Mutating a minibinder against an ImmA/IrrE family metallo-endopeptidase

The target is an ImmA/IrrE family metallo-endopeptidase from Bacillota.

Target sequence: MHYHKLLTEYAEIPVKEIELQYGFRGLYRNGHIIIDKLQTNVQKRCVLAEELGHHFKTVGNIIDQTKLNNVRQEKIARRWAYNKLIPLPCFVEAYEYGCSNRFEISEFLNVTEEFLQEALERYIEKYGTYIYHKNLIIQFNPLNIFEKREKRYG

Starting binder sequence: MSEEERRRRRRKKRRIKEALEIILDLQIQGKIDITEKQLSEILRSVIGIESDEELRELFIEAMRELFYVR

Nothing here is measured in a lab: the structures are computed, and each effect is judged from the predicted interface.

1. What happens when the starting binder, our first baseline, receives p.Gln27Asn/p.Glu36Ile/p.Lys37Met? The predicted effect is about neutral, and the baseline stays. In binder helix 1, Asn27 hydrogen-bonds through the backbone to target Lys16, which glutamine only grazed. In helix 2, Ile36 adds target Ile18 and Leu20 to glutamate's contact with Gln21, and Met37 settles against that same glutamine. Binder Tyr68, however, loses target Thr58. New contacts need not add up to a gain.

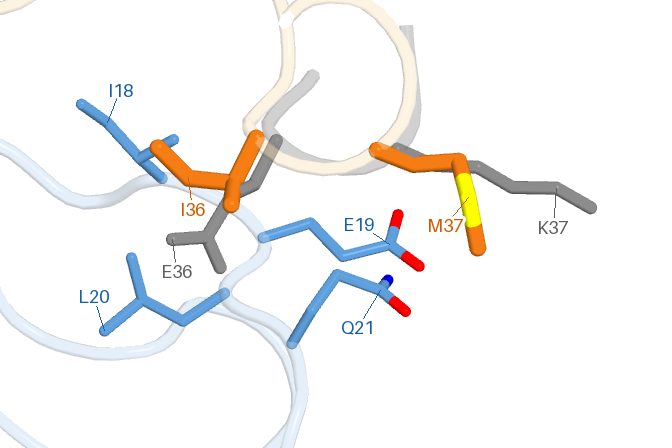
Binder p.Glu36Ile/p.Lys37Met near target Ile18, Leu20 and Gln21, with old side chains gray, new ones orange and target residues blue. Dashes in these pictures mark polar contacts in a single prediction; the text goes by what most predictions agree on, which may be fewer bonds.

2. How does helix 3 respond to p.Leu55Asn/p.Glu65Ser? The modelled interaction gets weaker. Binder Leu55 only brushed target Tyr22, and binder Glu65 had no consistent partner. The mutant cannot be placed reliably on the target, so contacts offer no explanation. Asparagine and serine both favor helices less than the residues they replace, which may unsettle the binder itself.

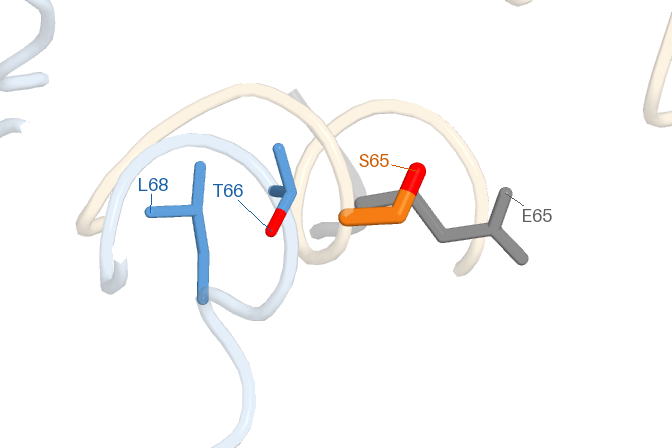
Binder p.Glu65Ser, shown with target Thr66 and Leu68.

3. What about p.Gln27Phe/p.Arg70Ser, in helix 1 and the terminal strand? The predicted effect is positive, and this design becomes the baseline. Binder Phe27 lies against target Lys16 and Ile18, which glutamine hardly reached. Binder Ser70 keeps the backbone pairing with target Arg25 and Gly26, and trades arginine's salt bridges to target Glu50 and Glu118 for hydrogen bonds to Glu50 and Glu51. It also removes a positive charge from beside target Arg25. The added packing, the compact hydroxyl or both could be responsible.

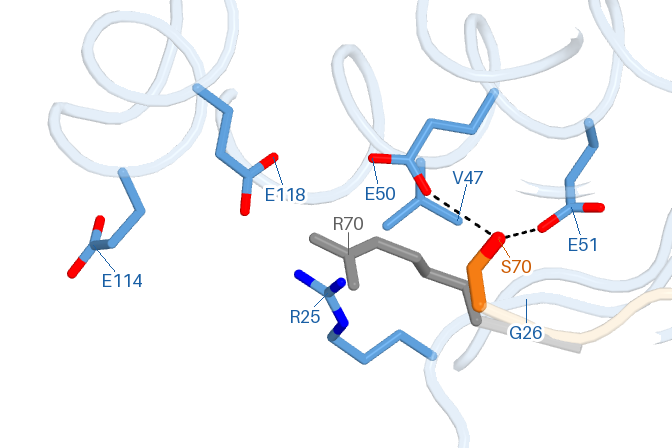
Binder p.Arg70Ser among target Arg25, Gly26, Glu50, Glu51 and Glu118.

4. Where does p.Gly30Glu/p.Leu55Val take us? To a weaker modelled interaction. Glu30, in a binder loop, forms a salt bridge with target Lys16, which glycine only skimmed, while Val55 gives up a faint contact with target Tyr22. Farther away, binder Arg64 and Phe67 lose backbone hydrogen bonds to target Asn69. Perhaps the loop needs glycine's flexibility, or the branched valine suits the helix poorly.

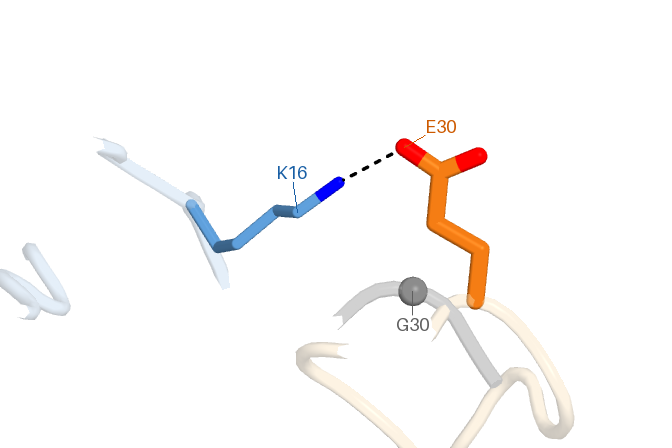
Binder p.Gly30Glu beside target Lys16.

5. What do two new charges, p.Ile28Lys/p.Ser70Asp, do? Their predicted effect is strongly negative. Binder Ile28 covered target His32 and Ile34, whereas lysine retains only the histidine. Binder Asp70 preserves the backbone pairing, but puts a carboxylate beside target Glu50 and Glu51, where serine made hydrogen bonds. Lost hydrophobic packing and charge repulsion probably both contribute.

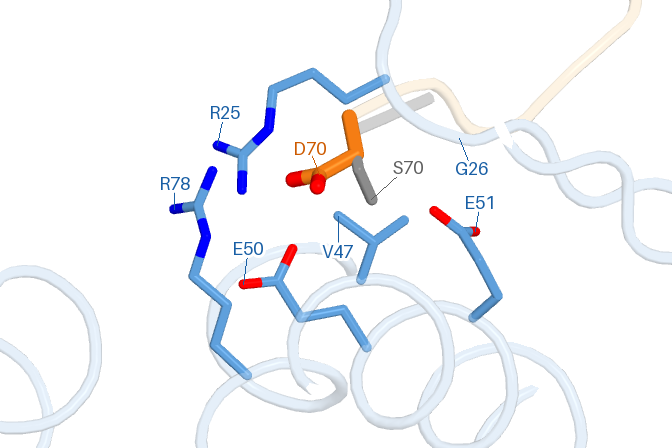
Binder p.Ser70Asp with target Arg25, Gly26, Glu50 and Glu51.

6. How does p.Glu21Arg/p.Lys37Glu/p.Met63Arg fare, with a mutation in each helix? The modelled interaction gets much weaker, and no dependable arrangement of the complex emerges. In the baseline, binder Glu21 pairs with target Arg29, binder Met63 rests on target Phe24 and Leu27, and binder Lys37 has no regular partner. Plausibly, one new arginine turns attraction into repulsion while the other forces a charge into a hydrophobic patch.

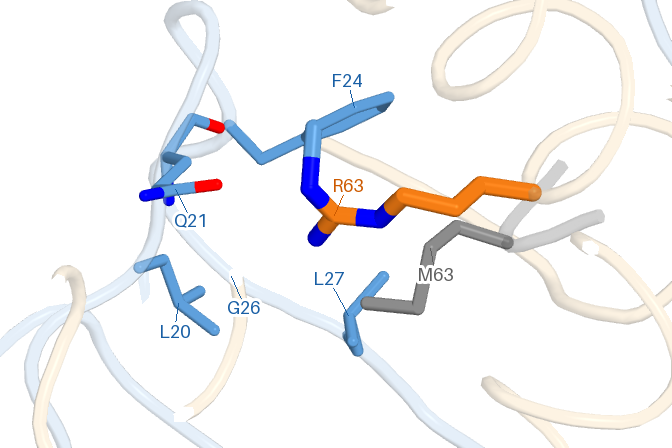
Binder p.Met63Arg near target Leu20, Phe24 and Leu27.

7. What would you expect from p.Leu55Ala/p.Ser70Gln? The predicted effect is negative. Binder Gln70 leans on target Val47 and Glu50 but lacks serine's hydrogen bonds to the glutamates, and binder Ala55 no longer brushes the target. Binder Phe59 also slips off target Phe24. Glutamine is polar too, but may be too long to place its amide where serine's hydroxyl sits.

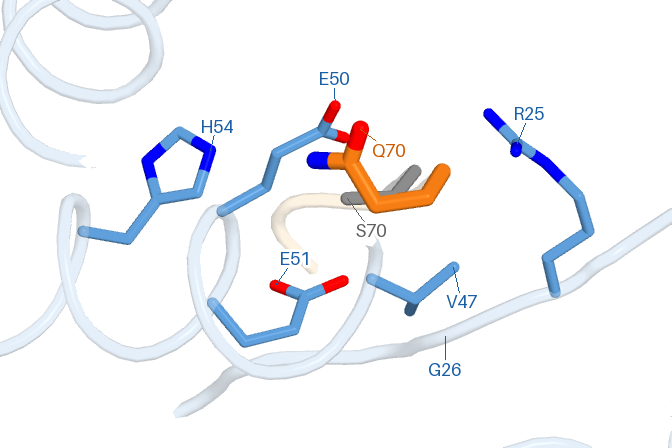
Binder p.Ser70Gln with target Val47, Glu50 and Glu51.

8. And if aspartate comes with a different companion, in p.Thr35Met/p.Ser70Asp? The modelled interaction weakens. Binder loop position 35 makes no lasting contact with either side chain, while Asp70 now faces target Glu74 as well as Glu50 and Glu51. Both designs carrying this aspartate fall behind, which supports repulsion as a cause, though neither tests it alone.

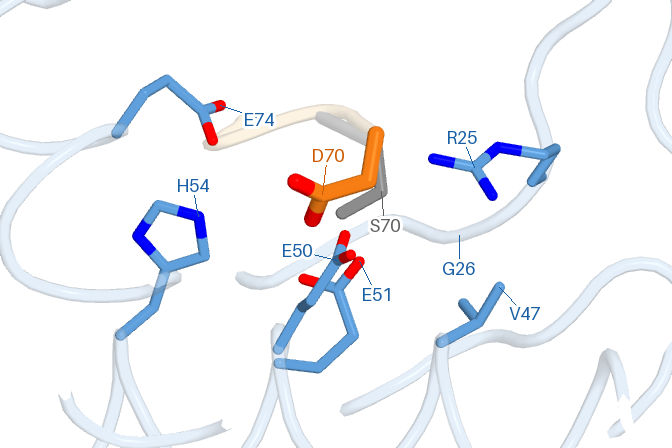
Binder p.Ser70Asp among target Glu50, Glu51, His54 and Glu74.

9. What follows from p.Glu36His/p.Val69Pro, in helix 2 and the strand? A large negative effect is predicted. Binder His36 keeps glutamate's packing and adds a hydrogen bond to target Glu19. Binder Pro69 still meets target Phe24, but loses valine's contact with Leu27 and its backbone hydrogen bond to Asn69. Proline has no amide hydrogen and constrains the backbone, making it the likelier cause.

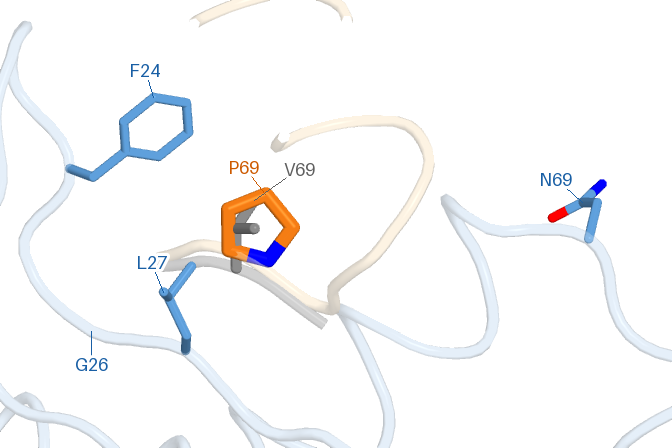
Binder p.Val69Pro beside target Phe24, Leu27 and Asn69.

10. Which way does p.Glu36Asp/p.Leu66Gln move things? The predicted effect is negative. Binder Asp36 gains contact with target Leu20 and a hydrogen bond to the backbone of Gln21, and binder Gln66 keeps leucine's backbone bond to target Arg29. Yet binder Arg64, Phe67 and Val69 all lose their bonds to target Asn69, so the cost may lie in a shift around the end of helix 3.

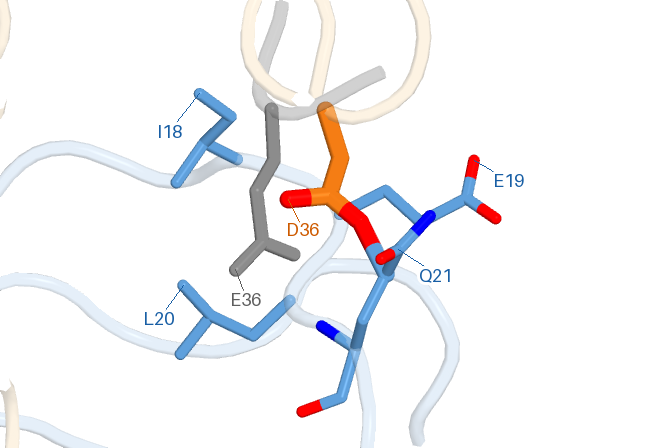
Binder p.Glu36Asp with target Glu19, Leu20 and Gln21.

11. What comes of p.Glu36Phe/p.Ser40Ile/p.Arg64Gly? The modelled interaction gets stronger, and all three mutations join the baseline. Binder Phe36 leaves target Glu19 and spreads across Leu20, Gln21, Phe24 and Leu27. Binder Ile40 presses on target Gln21 and Tyr22, where serine made only a glancing contact with the former. At binder position 64, the backbone bond moves from target Asn69 to Asn70, and the remaining bonds to Asn69 disappear, so they seem dispensable. A more hydrophobic helix 2 is a reasonable explanation, although glycine's share cannot be separated.

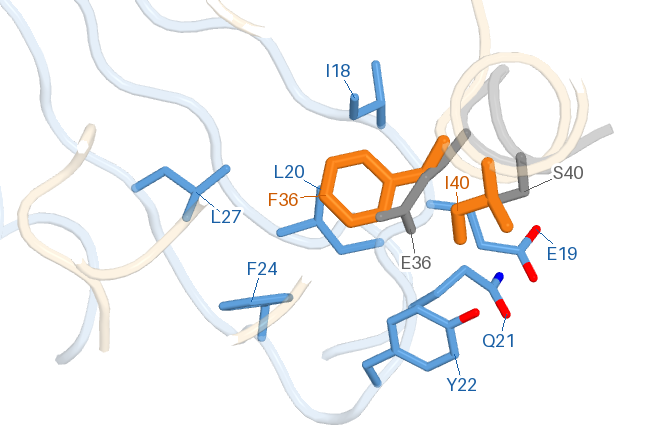
Binder p.Glu36Phe/p.Ser40Ile with target Leu20, Gln21, Tyr22, Phe24 and Leu27.

12. How does the conservative pair p.Ile28Leu/p.Glu65Asp compare? Its predicted effect is positive, making it the new baseline. Binder Leu28 touches target His32 and Ile34 just as isoleucine did, binder position 65 still lacks a stable partner, and binder Phe36 loses target Phe24. The contacts do not explain the gain, though leucine may sit more comfortably in a helix.

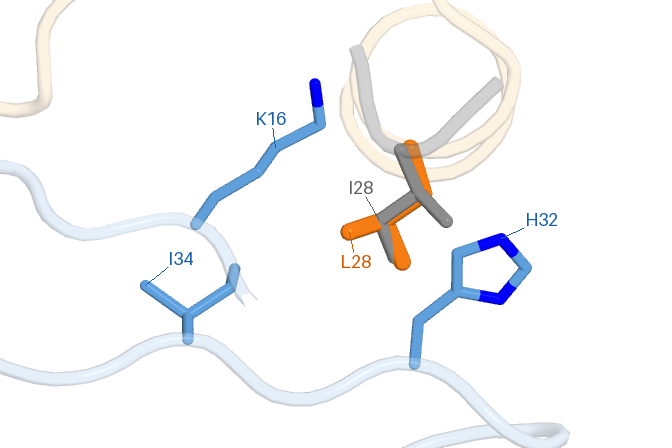
Binder p.Ile28Leu near target Lys16, His32 and Ile34.

13. What if two aromatic side chains become aliphatic, through p.Phe59Leu/p.Tyr68Ile? The modelled interaction becomes far weaker. In binder helix 3, Leu59 holds target Tyr22 but lets go of Phe24. In the strand, Ile68 keeps its backbone pairing with target Tyr28 and its packing there and on His54, but misses Gln73. Each ring appears to span a surface that its smaller replacement cannot.

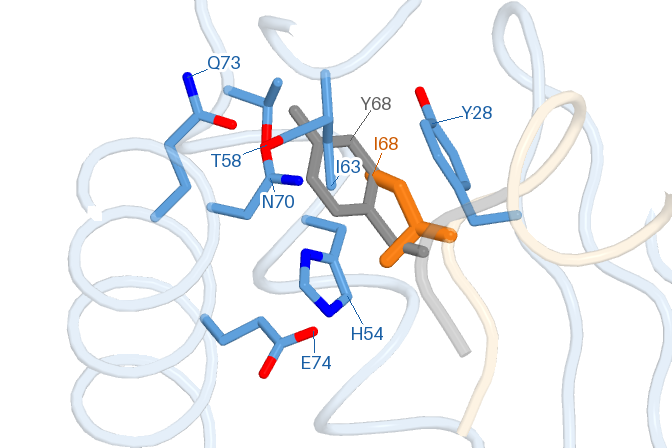
Binder p.Tyr68Ile with target Tyr28, His54 and Gln73.

14. What is the result of p.Phe59Ile/p.Met63Tyr/p.Ser70Leu? The predicted effect is sharply negative. The binder's placement becomes uncertain, so we can reason only from the old contacts. Binder Phe59 and Met63 together covered target Tyr22, Phe24 and Leu27, and new shapes may spoil that fit. Leucine also has no hydroxyl to offer target Glu50 and Glu51.

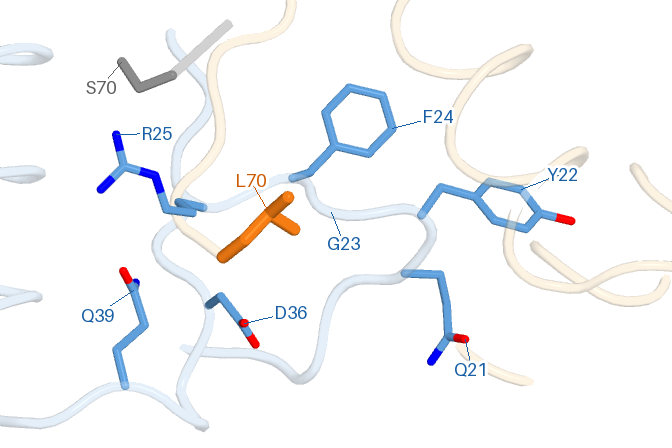
Binder p.Ser70Leu, overlaid on the baseline's pose, with target Tyr22, Phe24 and Arg25.

15. What do the charge reversals p.Lys37Glu/p.Arg56Glu bring? The modelled interaction is essentially unchanged, and the baseline stays. Binder Glu37 draws back from target Gln21, while binder Glu56 rests on target Tyr22 as arginine did. Binder Phe36 swaps target Ile18 for Phe24. Neither original side chain formed a salt bridge with the target, which may be why the reversals are tolerated.

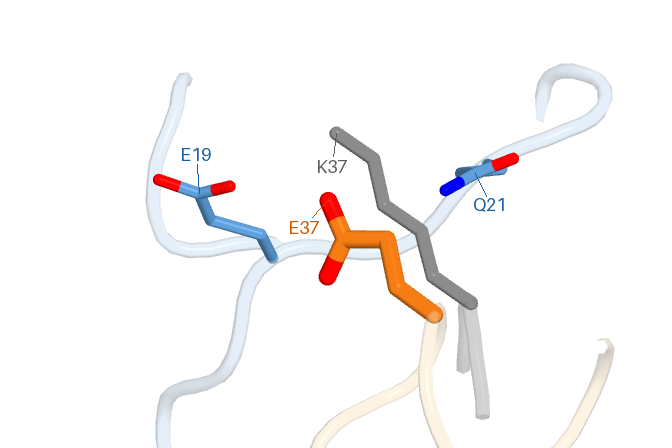
Binder p.Lys37Glu beside target Glu19 and Gln21.

16. What happens when a larger ring joins two reversions, in p.Phe27Trp/p.Phe36Glu/p.Ser70Arg? The modelled interaction weakens greatly. Binder Trp27 keeps target Ile18 but loses Lys16, and binder Glu36 only skims the stretch that phenylalanine covered. Binder Arg70 regains its salt bridges to target Glu50 and Glu118, along with its like-charged neighbor Arg25. Those bridges evidently cannot offset the design's other changes.

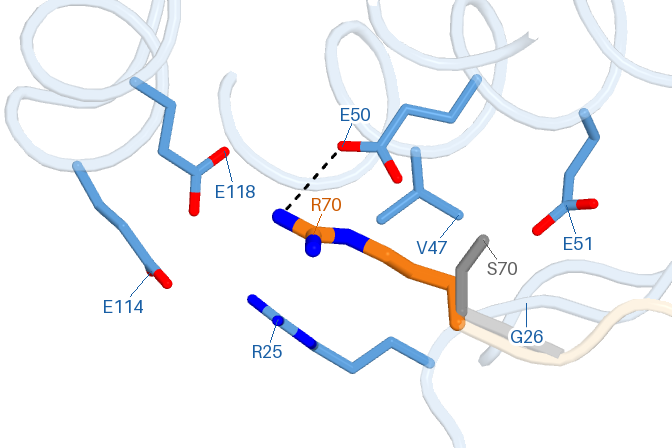
Binder p.Ser70Arg among target Arg25, Val47, Glu50 and Glu118.

17. How does p.Phe36Leu/p.Lys37Glu/p.Leu66Ala turn out? The predicted effect is negative. Binder Leu36 retains target Leu20 and Gln21 but not Ile18, and binder Glu37 loosens from target Gln21. Binder Ala66 keeps the backbone bond to target Arg29, while binder Phe59 loses target Phe24. Since p.Lys37Glu also appears in a neutral design, suspicion falls on the smaller side chains at 36 and 66.

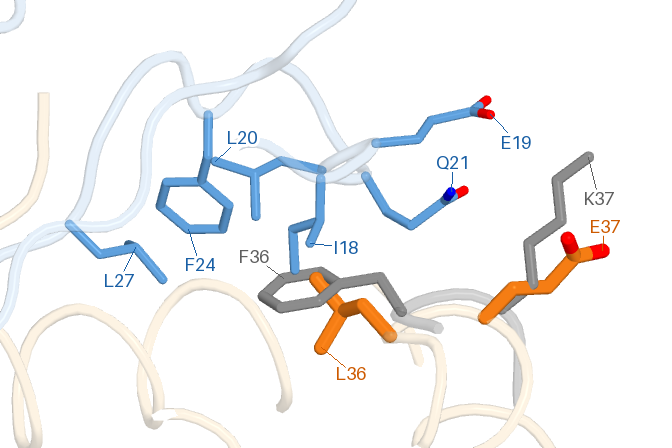
Binder p.Phe36Leu/p.Lys37Glu with target Ile18, Leu20 and Gln21.

The best overall is design 12, whose modelled interaction is far stronger than the starting binder's and whose interface is confidently predicted. It carries p.Gln27Phe/p.Ile28Leu/p.Glu36Phe/p.Ser40Ile/p.Arg64Gly/p.Glu65Asp/p.Arg70Ser.

Final binder sequence: MSEEERRRRRRKKRRIKEALEIILDLFLQGKIDITFKQLIEILRSVIGIESDEELRELFIEAMGDLFYVS

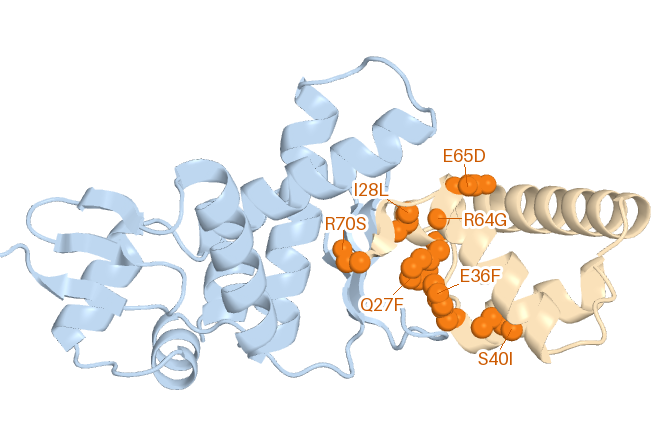
The whole final complex, with the target pale blue, the binder pale orange and side chains that differ from the start as orange spheres.

So what does this target want from a binder? Because the mutations come in groups, each preference is an inference. The predictions favor a terminal strand that pairs with the backbone of target Arg25, Gly26 and Tyr28, carrying an aromatic residue at 68, valine at 69 and a small hydrogen-bond donor, serine, at 70 for target Glu50 and Glu51.

They also favor broad hydrophobic cover from the helices. Binder Phe27 and Leu28 lie over target Lys16, Ile18, His32 and Ile34; binder Phe36 and Ile40 follow the target from Ile18 to Tyr22; and binder Phe59, Ile60 and Met63 cover target Tyr22, Phe24 and Leu27. Acidic side chains at binder positions 21 and 25 complement target Arg29, while charge seems to matter little at 37 and 56.

The predictions disfavor designs with an acidic or bulky residue at binder position 70, proline at 69, positive charge at 21, 28 or 63, lost rings at 36, 59 or 68, or replacements for the leucines at 55 and 66.